Substitutions in a nanobody designed against a Lactobacillus delbrueckii PAS domain-containing protein

The target was a PAS domain-containing protein from Lactobacillus delbrueckii: MEVEQAEEKARPALTDSFIEFAEGSLSYEQLSAVLDLLTLDLVFVDKDDVIRYFGGSCGFYPHSKNDLSMNLFSIHMPKSVSKVKAIVDDLRSGRKDKHAFWFEVRGRFVYIQYLAVRNKAGEYLGVLEVLQDITDLRALQGKKKEL

The starting nanobody, numbered sequentially along its chain, was: QVQLVESGGGPVEAGGSLRLSCAASGRINDDYDFAWFRQAPGKEREFLSVLILFLDRISIADSVKGRFTMSRDPAKITVYLQMNGLKPEDTAVYYCAATNDGRFTDVYGSKGYGDWGQGTQVTVSS

This is the structural model for those sequences.
Amino acid sequence: MEVEQAEEKARPALTDSFIEFAEGSLSYEQLSAVLDLLTLDLVFVDKDDVIRYFGGSCGFYPHSKNDLSMNLFSIHMPKSVSKVKAIVDDLRSGRKDKHAFWFEVRGRFVYIQYLAVRNKAGEYLGVLEVLQDITDLRALQGKKKEL
Amino acid sequence: QVQLVESGGGPVEAGGSLRLSCAASGRINDDYDFAWFRQAPGKEREFLSVLILFLDRISIADSVKGRFTMSRDPAKITVYLQMNGLKPEDTAVYYCAATNDGRFTDVYGSKGYGDWGQGTQVTVSS
Repeated sequence: MEVEQAEEKARPALTDSFIEFAEGSLSYEQLSAVLDLLTLDLVFVDKDDVIRYFGGSCGFYPHSKNDLSMNLFSIHMPKSVSKVKAIVDDLRSGRKDKHAFWFEVRGRFVYIQYLAVRNKAGEYLGVLEVLQDITDLRALQGKKKEL
Repeated sequence: QVQLVESGGGPVEAGGSLRLSCAASGRINDDYDFAWFRQAPGKEREFLSVLILFLDRISIADSVKGRFTMSRDPAKITVYLQMNGLKPEDTAVYYCAATNDGRFTDVYGSKGYGDWGQGTQVTVSS
């Protein structure tokens, strides 16, 4: 049955209008470009544990069209699935709003956060994964206030 | 750099299954990504799957999703490709590849990989 294909046609046509926020508005082109400039990697997983979005420009997290619409747990090795499920359960339940991990890989120091995403009513919308390469940030000294 | 040796290929009847192995040796650490590709006669190499080791995460090409799965030995020295429901169009040489360049965003293309195995032939008879 082709049920999931029917859901996609309900998306708004964002290229012809602005998206309104509480404190401003952006066109689709502006929003897309801004998200692509963030110096981190983003993954959004919805409330049904489905991967919906890859963003940012850090480059540690390969963006993959093949993973869009996949269940989050299906793209993890079996031994890692229980850890990922525990992270998601904590975030969904509200026991925690965040999990964070950090380590060195490929000569860079990375910081990974898993963040609960909720609407203003407090309803769980999913998880935002944020990966940052903080190597250069950790090395900063002094101050720079001039060009 | 690593050395990669594929095994487990051979003839199989349509509908059958095979499990390919890629034995990796050399200086291996969590920086490596491993991939499976295949090449049918007269065609370019086709991406099948990648293991992003430091995340312990796998991506599978849409063309084989649901039929092929990728896994690894917990000791991190062997990766596998489990192929089910094989069809004659799956006939190809199957390659294992590896890279340790952490800035690759194109792990889905063959140009992203610097280390390759010799390949193993899979032949699916109808």

All structures and effects on binding were computed predictions, not measurements.

The first variant carried F104L in CDR3, where the phenylalanine only grazed target G59 and P62. With this substitution, the complex was predicted to form about as readily as before. The leucine packed against target F60, apparently an even trade, and the starting design remained the running best.

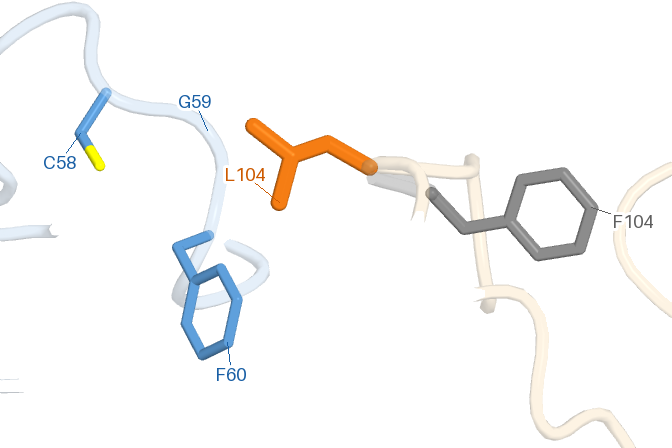
F104L near target C58, G59 and F60, with the old side chain gray, the new one orange and target residues blue. These views use one predicted model apiece and draw its polar contacts as dashes; a bond that most other predictions lack is treated as absent in the text.

Y108F removed the hydroxyl from a CDR3 tyrosine that packed on target P62 and S64 and hydrogen-bonded to S64. It left the nanobody a stronger predicted binder and became the running best. The phenylalanine lost the hydrogen bond but added packing on target H63, while binder R57 gained a hydrogen bond to target Y114. Ring packing probably mattered more against this loop than the hydroxyl did.

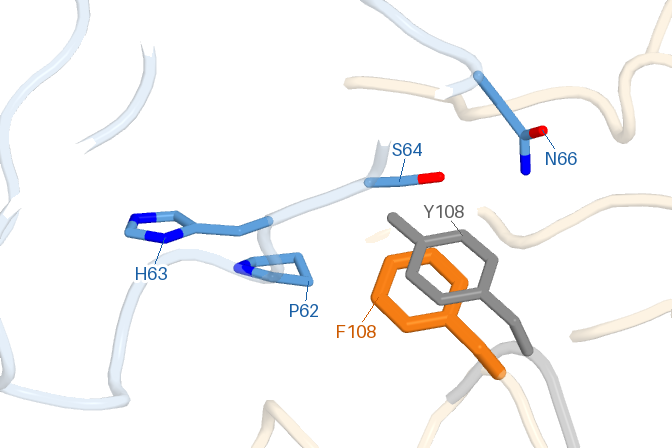
Y108F near target P62, H63, S64 and N66.

D33N/S59I/R103L/F104L altered all three CDRs. Binder D33 had formed a salt bridge with target R106, binder S59 had hydrogen-bonded to target D67, and binder F104 now lay against target F60 and R106, while binder R103 had no steady contact. The combination seemed to diminish predicted affinity sharply. No reliable pose emerged, so the cause was unclear, although isoleucine could not have supplied the serine's hydrogen bond.

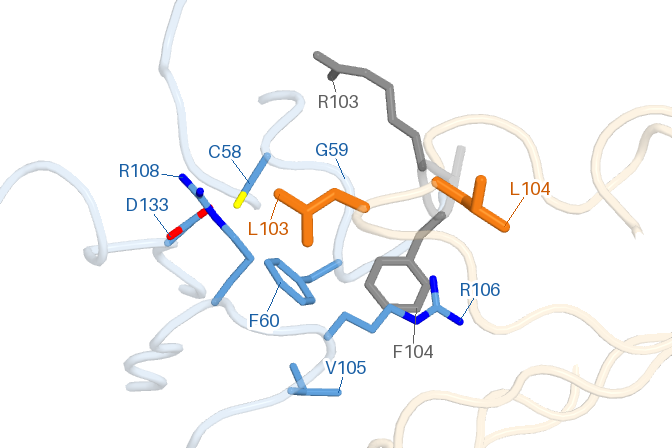
F104L and R103L near target G59, F60, R106 and R108.

D33E/D56Q/R57Y/I58Y lengthened the acid paired with target R106 and rewrote part of CDR2. There, binder D56 and I58 made backbone hydrogen bonds to target M77 and I75, respectively, and D56 also bonded to target S80. Binder R57 hydrogen-bonded to target Y61, H76 and Y114 and formed a salt bridge with E129. The substitutions severely compromised predicted affinity, and the binder could not be placed with confidence. Losing the arginine's charge was a plausible, though not isolated, cause.

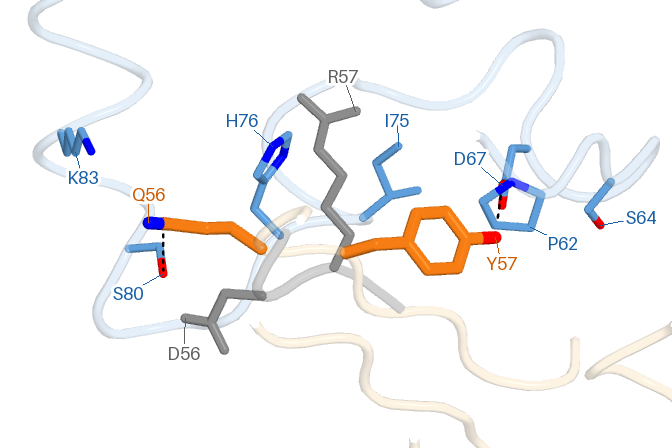
R57Y and D56Q near target I75, H76 and S80.

The L51S/D56N/N100H/G102V variant was built from the running best, in which binder L51 and D56 packed on target M77, and binder N100 and G102 made backbone-mediated hydrogen bonds with target R106. It was predicted to be much the weaker binder. The serine scarcely reached M77, the asparagine lost the hydrogen bond to target S80, and both CDR3 bonds disappeared. The valine packed on target F60, R106 and R108, but binder R103 came close to the like-charged R108. These costs may have added up.

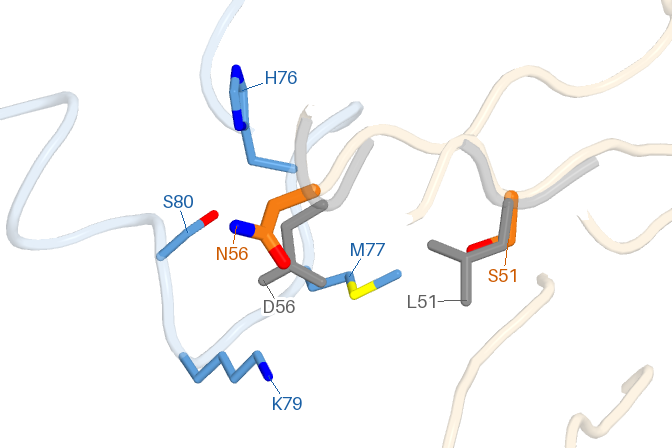
D56N and L51S near target H76, M77, K79 and S80.

L51F/S59V/D101P/F108L replaced the leucine on target M77, the serine bonded to target D67, an aspartate brushing target R106, and the ring on target P62, H63 and S64. Its predicted effect on binding was strongly detrimental, and no dependable pose was obtained. Crowding at M77, a lost hydroxyl, a constrained CDR3 backbone or the missing ring could each have contributed.

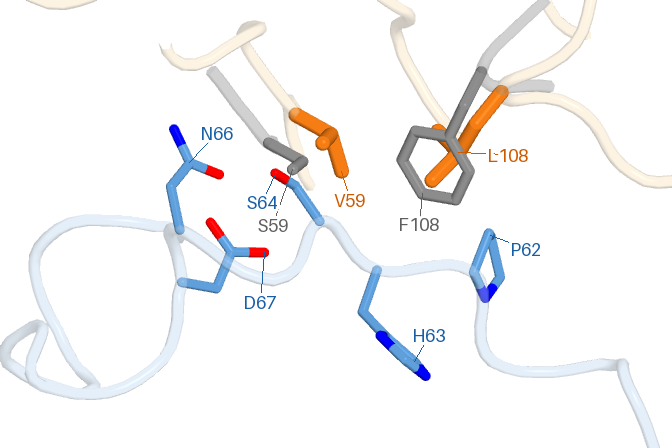
F108L and S59V near target P62, H63, S64 and D67.

L55N changed a single CDR2 residue, which packed on target Y61. With this substitution, the complex was predicted to form far less readily, and its arrangement became uncertain. Asparagine is close to leucine in size but polar, so the result suggested that the surface around Y61 required a hydrophobic partner.

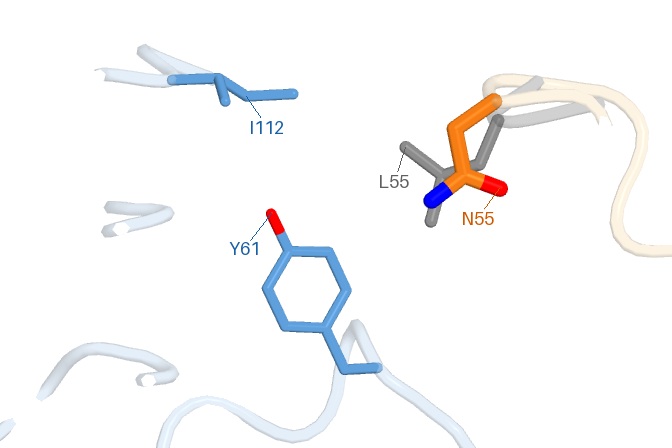
L55N near target Y61 and I112.

D56V/R57H/I58F/G102Q replaced the CDR2 stretch lying along target I75 to M77, including the arginine paired with target E129, and the glycine bonded to target R106. It left the nanobody a much weaker predicted binder, without a credible pose. Histidine is shorter than arginine and mostly uncharged, so it probably could not maintain the salt bridge, though the other substitutions may have shared the cost.

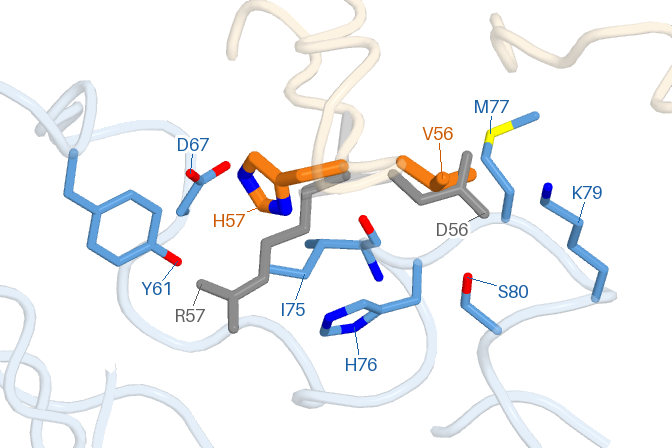
R57H and D56V, laid onto the earlier design's pose, near target Y61, I75, H76 and M77.

D31Q/D56Y/R57T/S59Y altered binder D31, which packed on target V105 and R106 and hydrogen-bonded to the latter, along with the CDR2 partners of target S80, E129 and D67. The set seemed to diminish predicted affinity greatly. No trustworthy pose remained to explain this, but bulky tyrosines may have fitted poorly in place of small polar residues, and threonine lacked the arginine's reach and charge.

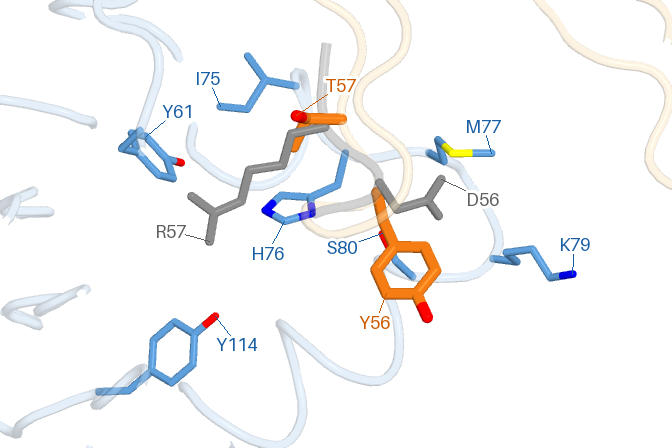
D56Y and R57T near target Y61, H76, M77, S80 and Y114.

In D30S/N100L/F104R/F108L, the original binder residues had, in order, grazed target V105, bonded to R106, packed on F60 and R106, and covered P62 to S64. The substitutions compromised predicted affinity. The serine had no steady contact, and the three new CDR3 side chains touched the target only lightly. Loosened packing along the target's G59 to S64 loop was a likely reason.

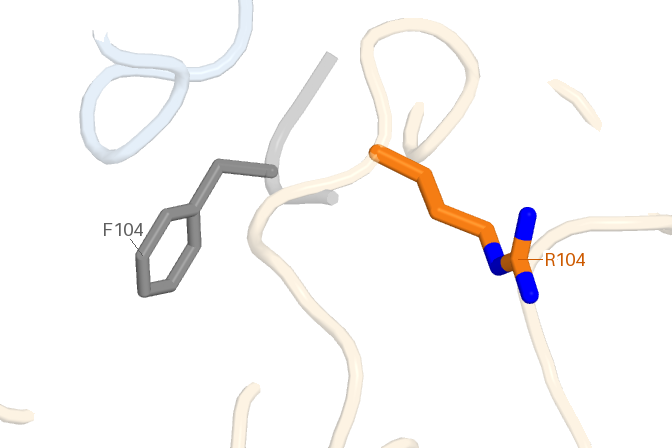
F104R, with the old binder laid onto the new pose and no target residue close enough to be drawn.

The D56E variant was built from the running best by lengthening the aspartate that contacted target M77 and S80. It was predicted to be neither clearly stronger nor weaker, and was not carried forward. The glutamate kept the backbone bond to M77 and formed a salt bridge with target K79, but hydrogen bonds to target S80 and from CDR3 to target R106 were lost. Gains and losses apparently balanced.

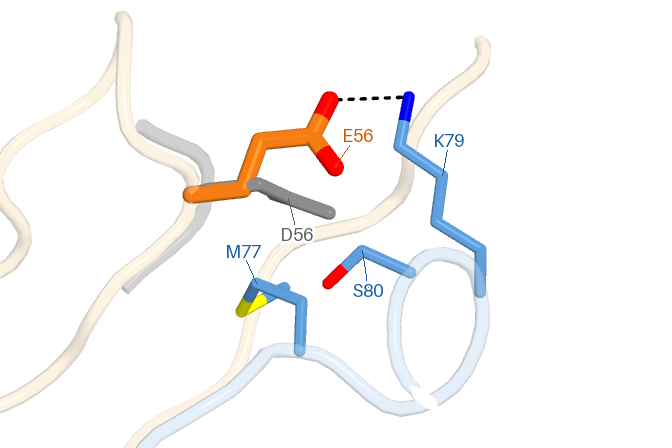
D56E near target M77, K79 and S80.

L51V/F54Q/D101K/F108V replaced hydrophobic binder residues lying on target M77, on F103 and V105, and on P62 to S64, as well as the aspartate beside target R106. The predicted effect was highly detrimental, leaving no well-defined pose. Smaller or more polar side chains presumably covered these patches poorly, and the lysine may have been repelled by R106.

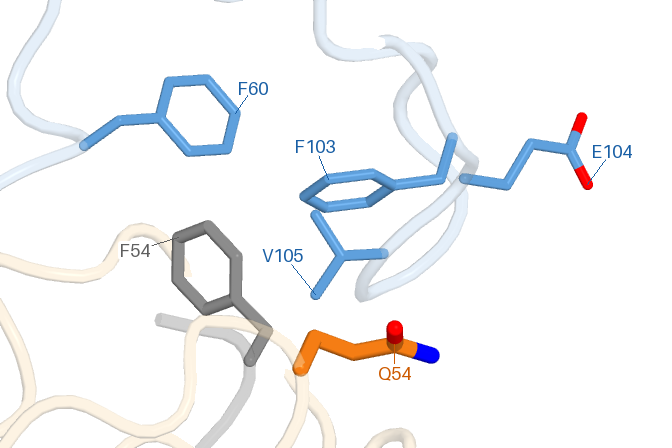
F54Q near target F60, F103, E104 and V105.

F54D/D56E/R57F/S59P changed the CDR2 ring on target F103 and V105 and the partners of target S80, E129 and D67. With these substitutions, the complex was predicted to form much less readily, and no convincing pose was found. Since D56E alone had been tolerated, the likelier causes were a charge facing a hydrophobic patch, the lost arginine or a proline in the strand.

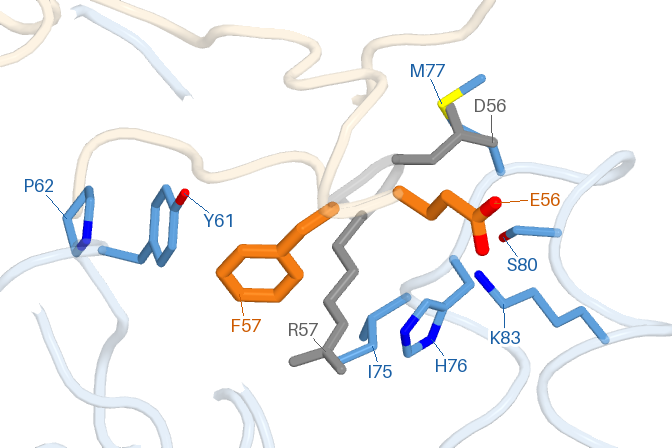
R57F and D56E near target Y61, H76, M77 and S80.

G102Y/R103P/F104L/G114N was confined to CDR3. Binder G102 had bonded to target R106 and binder F104 had packed on target F60 and R106, whereas binder R103 and G114 had no steady contacts. The set left the nanobody a stronger predicted binder and became the running best. The tyrosine packed on target F60 and R108 and hydrogen-bonded to D133 and the C58 backbone. The leucine packed on target G59, F60 and P62 and formed a backbone hydrogen bond with G59. The proline grazed that glycine, and the asparagine made no lasting contact. Because F104L alone had been neutral in the starting design, the gain may have reflected a better fit of the whole loop.

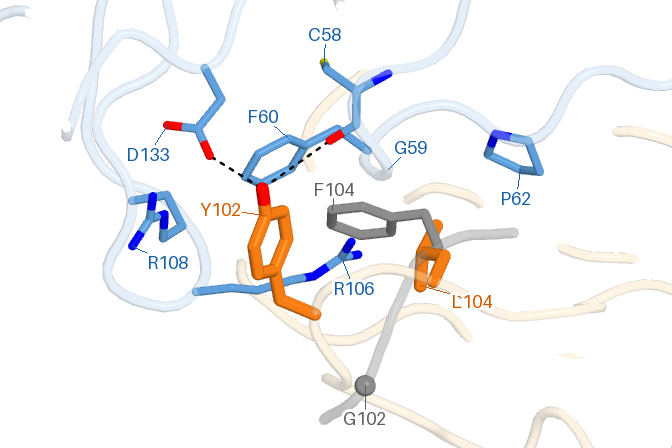
F104L and G102Y near target C58, G59, F60, R108 and D133.

D33T/F34M/G109E/Y113L replaced the CDR1 aspartate paired with target R106 and three binder residues lacking steady target contacts. It seemed to enhance predicted affinity and became the running best. None of the new residues touched the target consistently, and the salt bridge was lost, showing it to be dispensable in this background. Elsewhere, binder I52 and L55 gained packing on target Y61 and L131, respectively, while binder Y102 lost its bond to target C58. The contacts did not clearly explain the improvement.

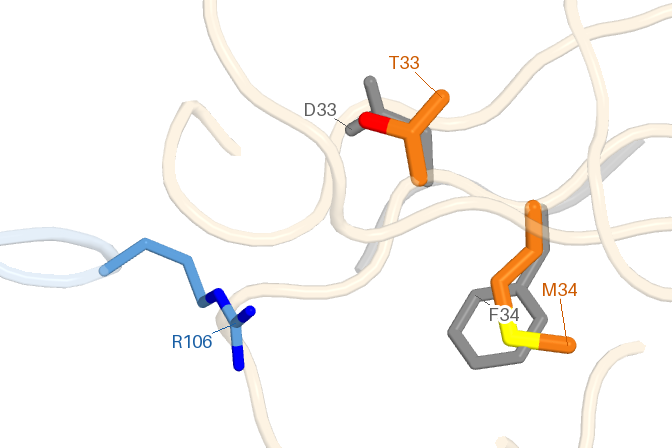
D33T and F34M, shown with target R106.

The overall best design carried D33T/F34M/G102Y/R103P/F104L/Y108F/G109E/Y113L/G114N. It was predicted to bind far better than the start, with a moderately confident interface: QVQLVESGGGPVEAGGSLRLSCAASGRINDDYTMAWFRQAPGKEREFLSVLILFLDRISIADSVKGRFTMSRDPAKITVYLQMNGLKPEDTAVYYCAATNDYPLTDVFESKGLNDWGQGTQVTVSS

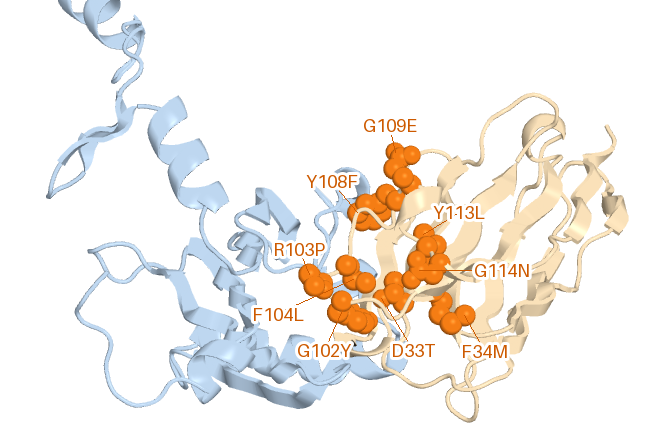
The final complex, with the target pale blue, the binder pale orange and side chains differing from the start as orange spheres.

Overall, the predictions favored preserving CDR2. Its hydrophobic L51 and I58 lay on target M77, F54 on target F60, F103 and V105, and L55 on target Y61 and L131. Its long, positive R57 paired with target E129, and its small, polar S59 bonded to target S64 and D67. Either acid suited binder position 56, whose backbone paired with target M77. In CDR3, the predictions favored phenylalanine at 108 against target P62 to S64, and Y102, P103 and L104 together against target G59, F60 and P62. Binder D31, N100 and Y102 engaged target R106 without the salt bridge from position 33. The predictions disfavored a polar asparagine at binder position 55 and, less certainly because these substitutions came only in groups, replacing L51, F54, R57, I58 or S59, or removing the ring at 108.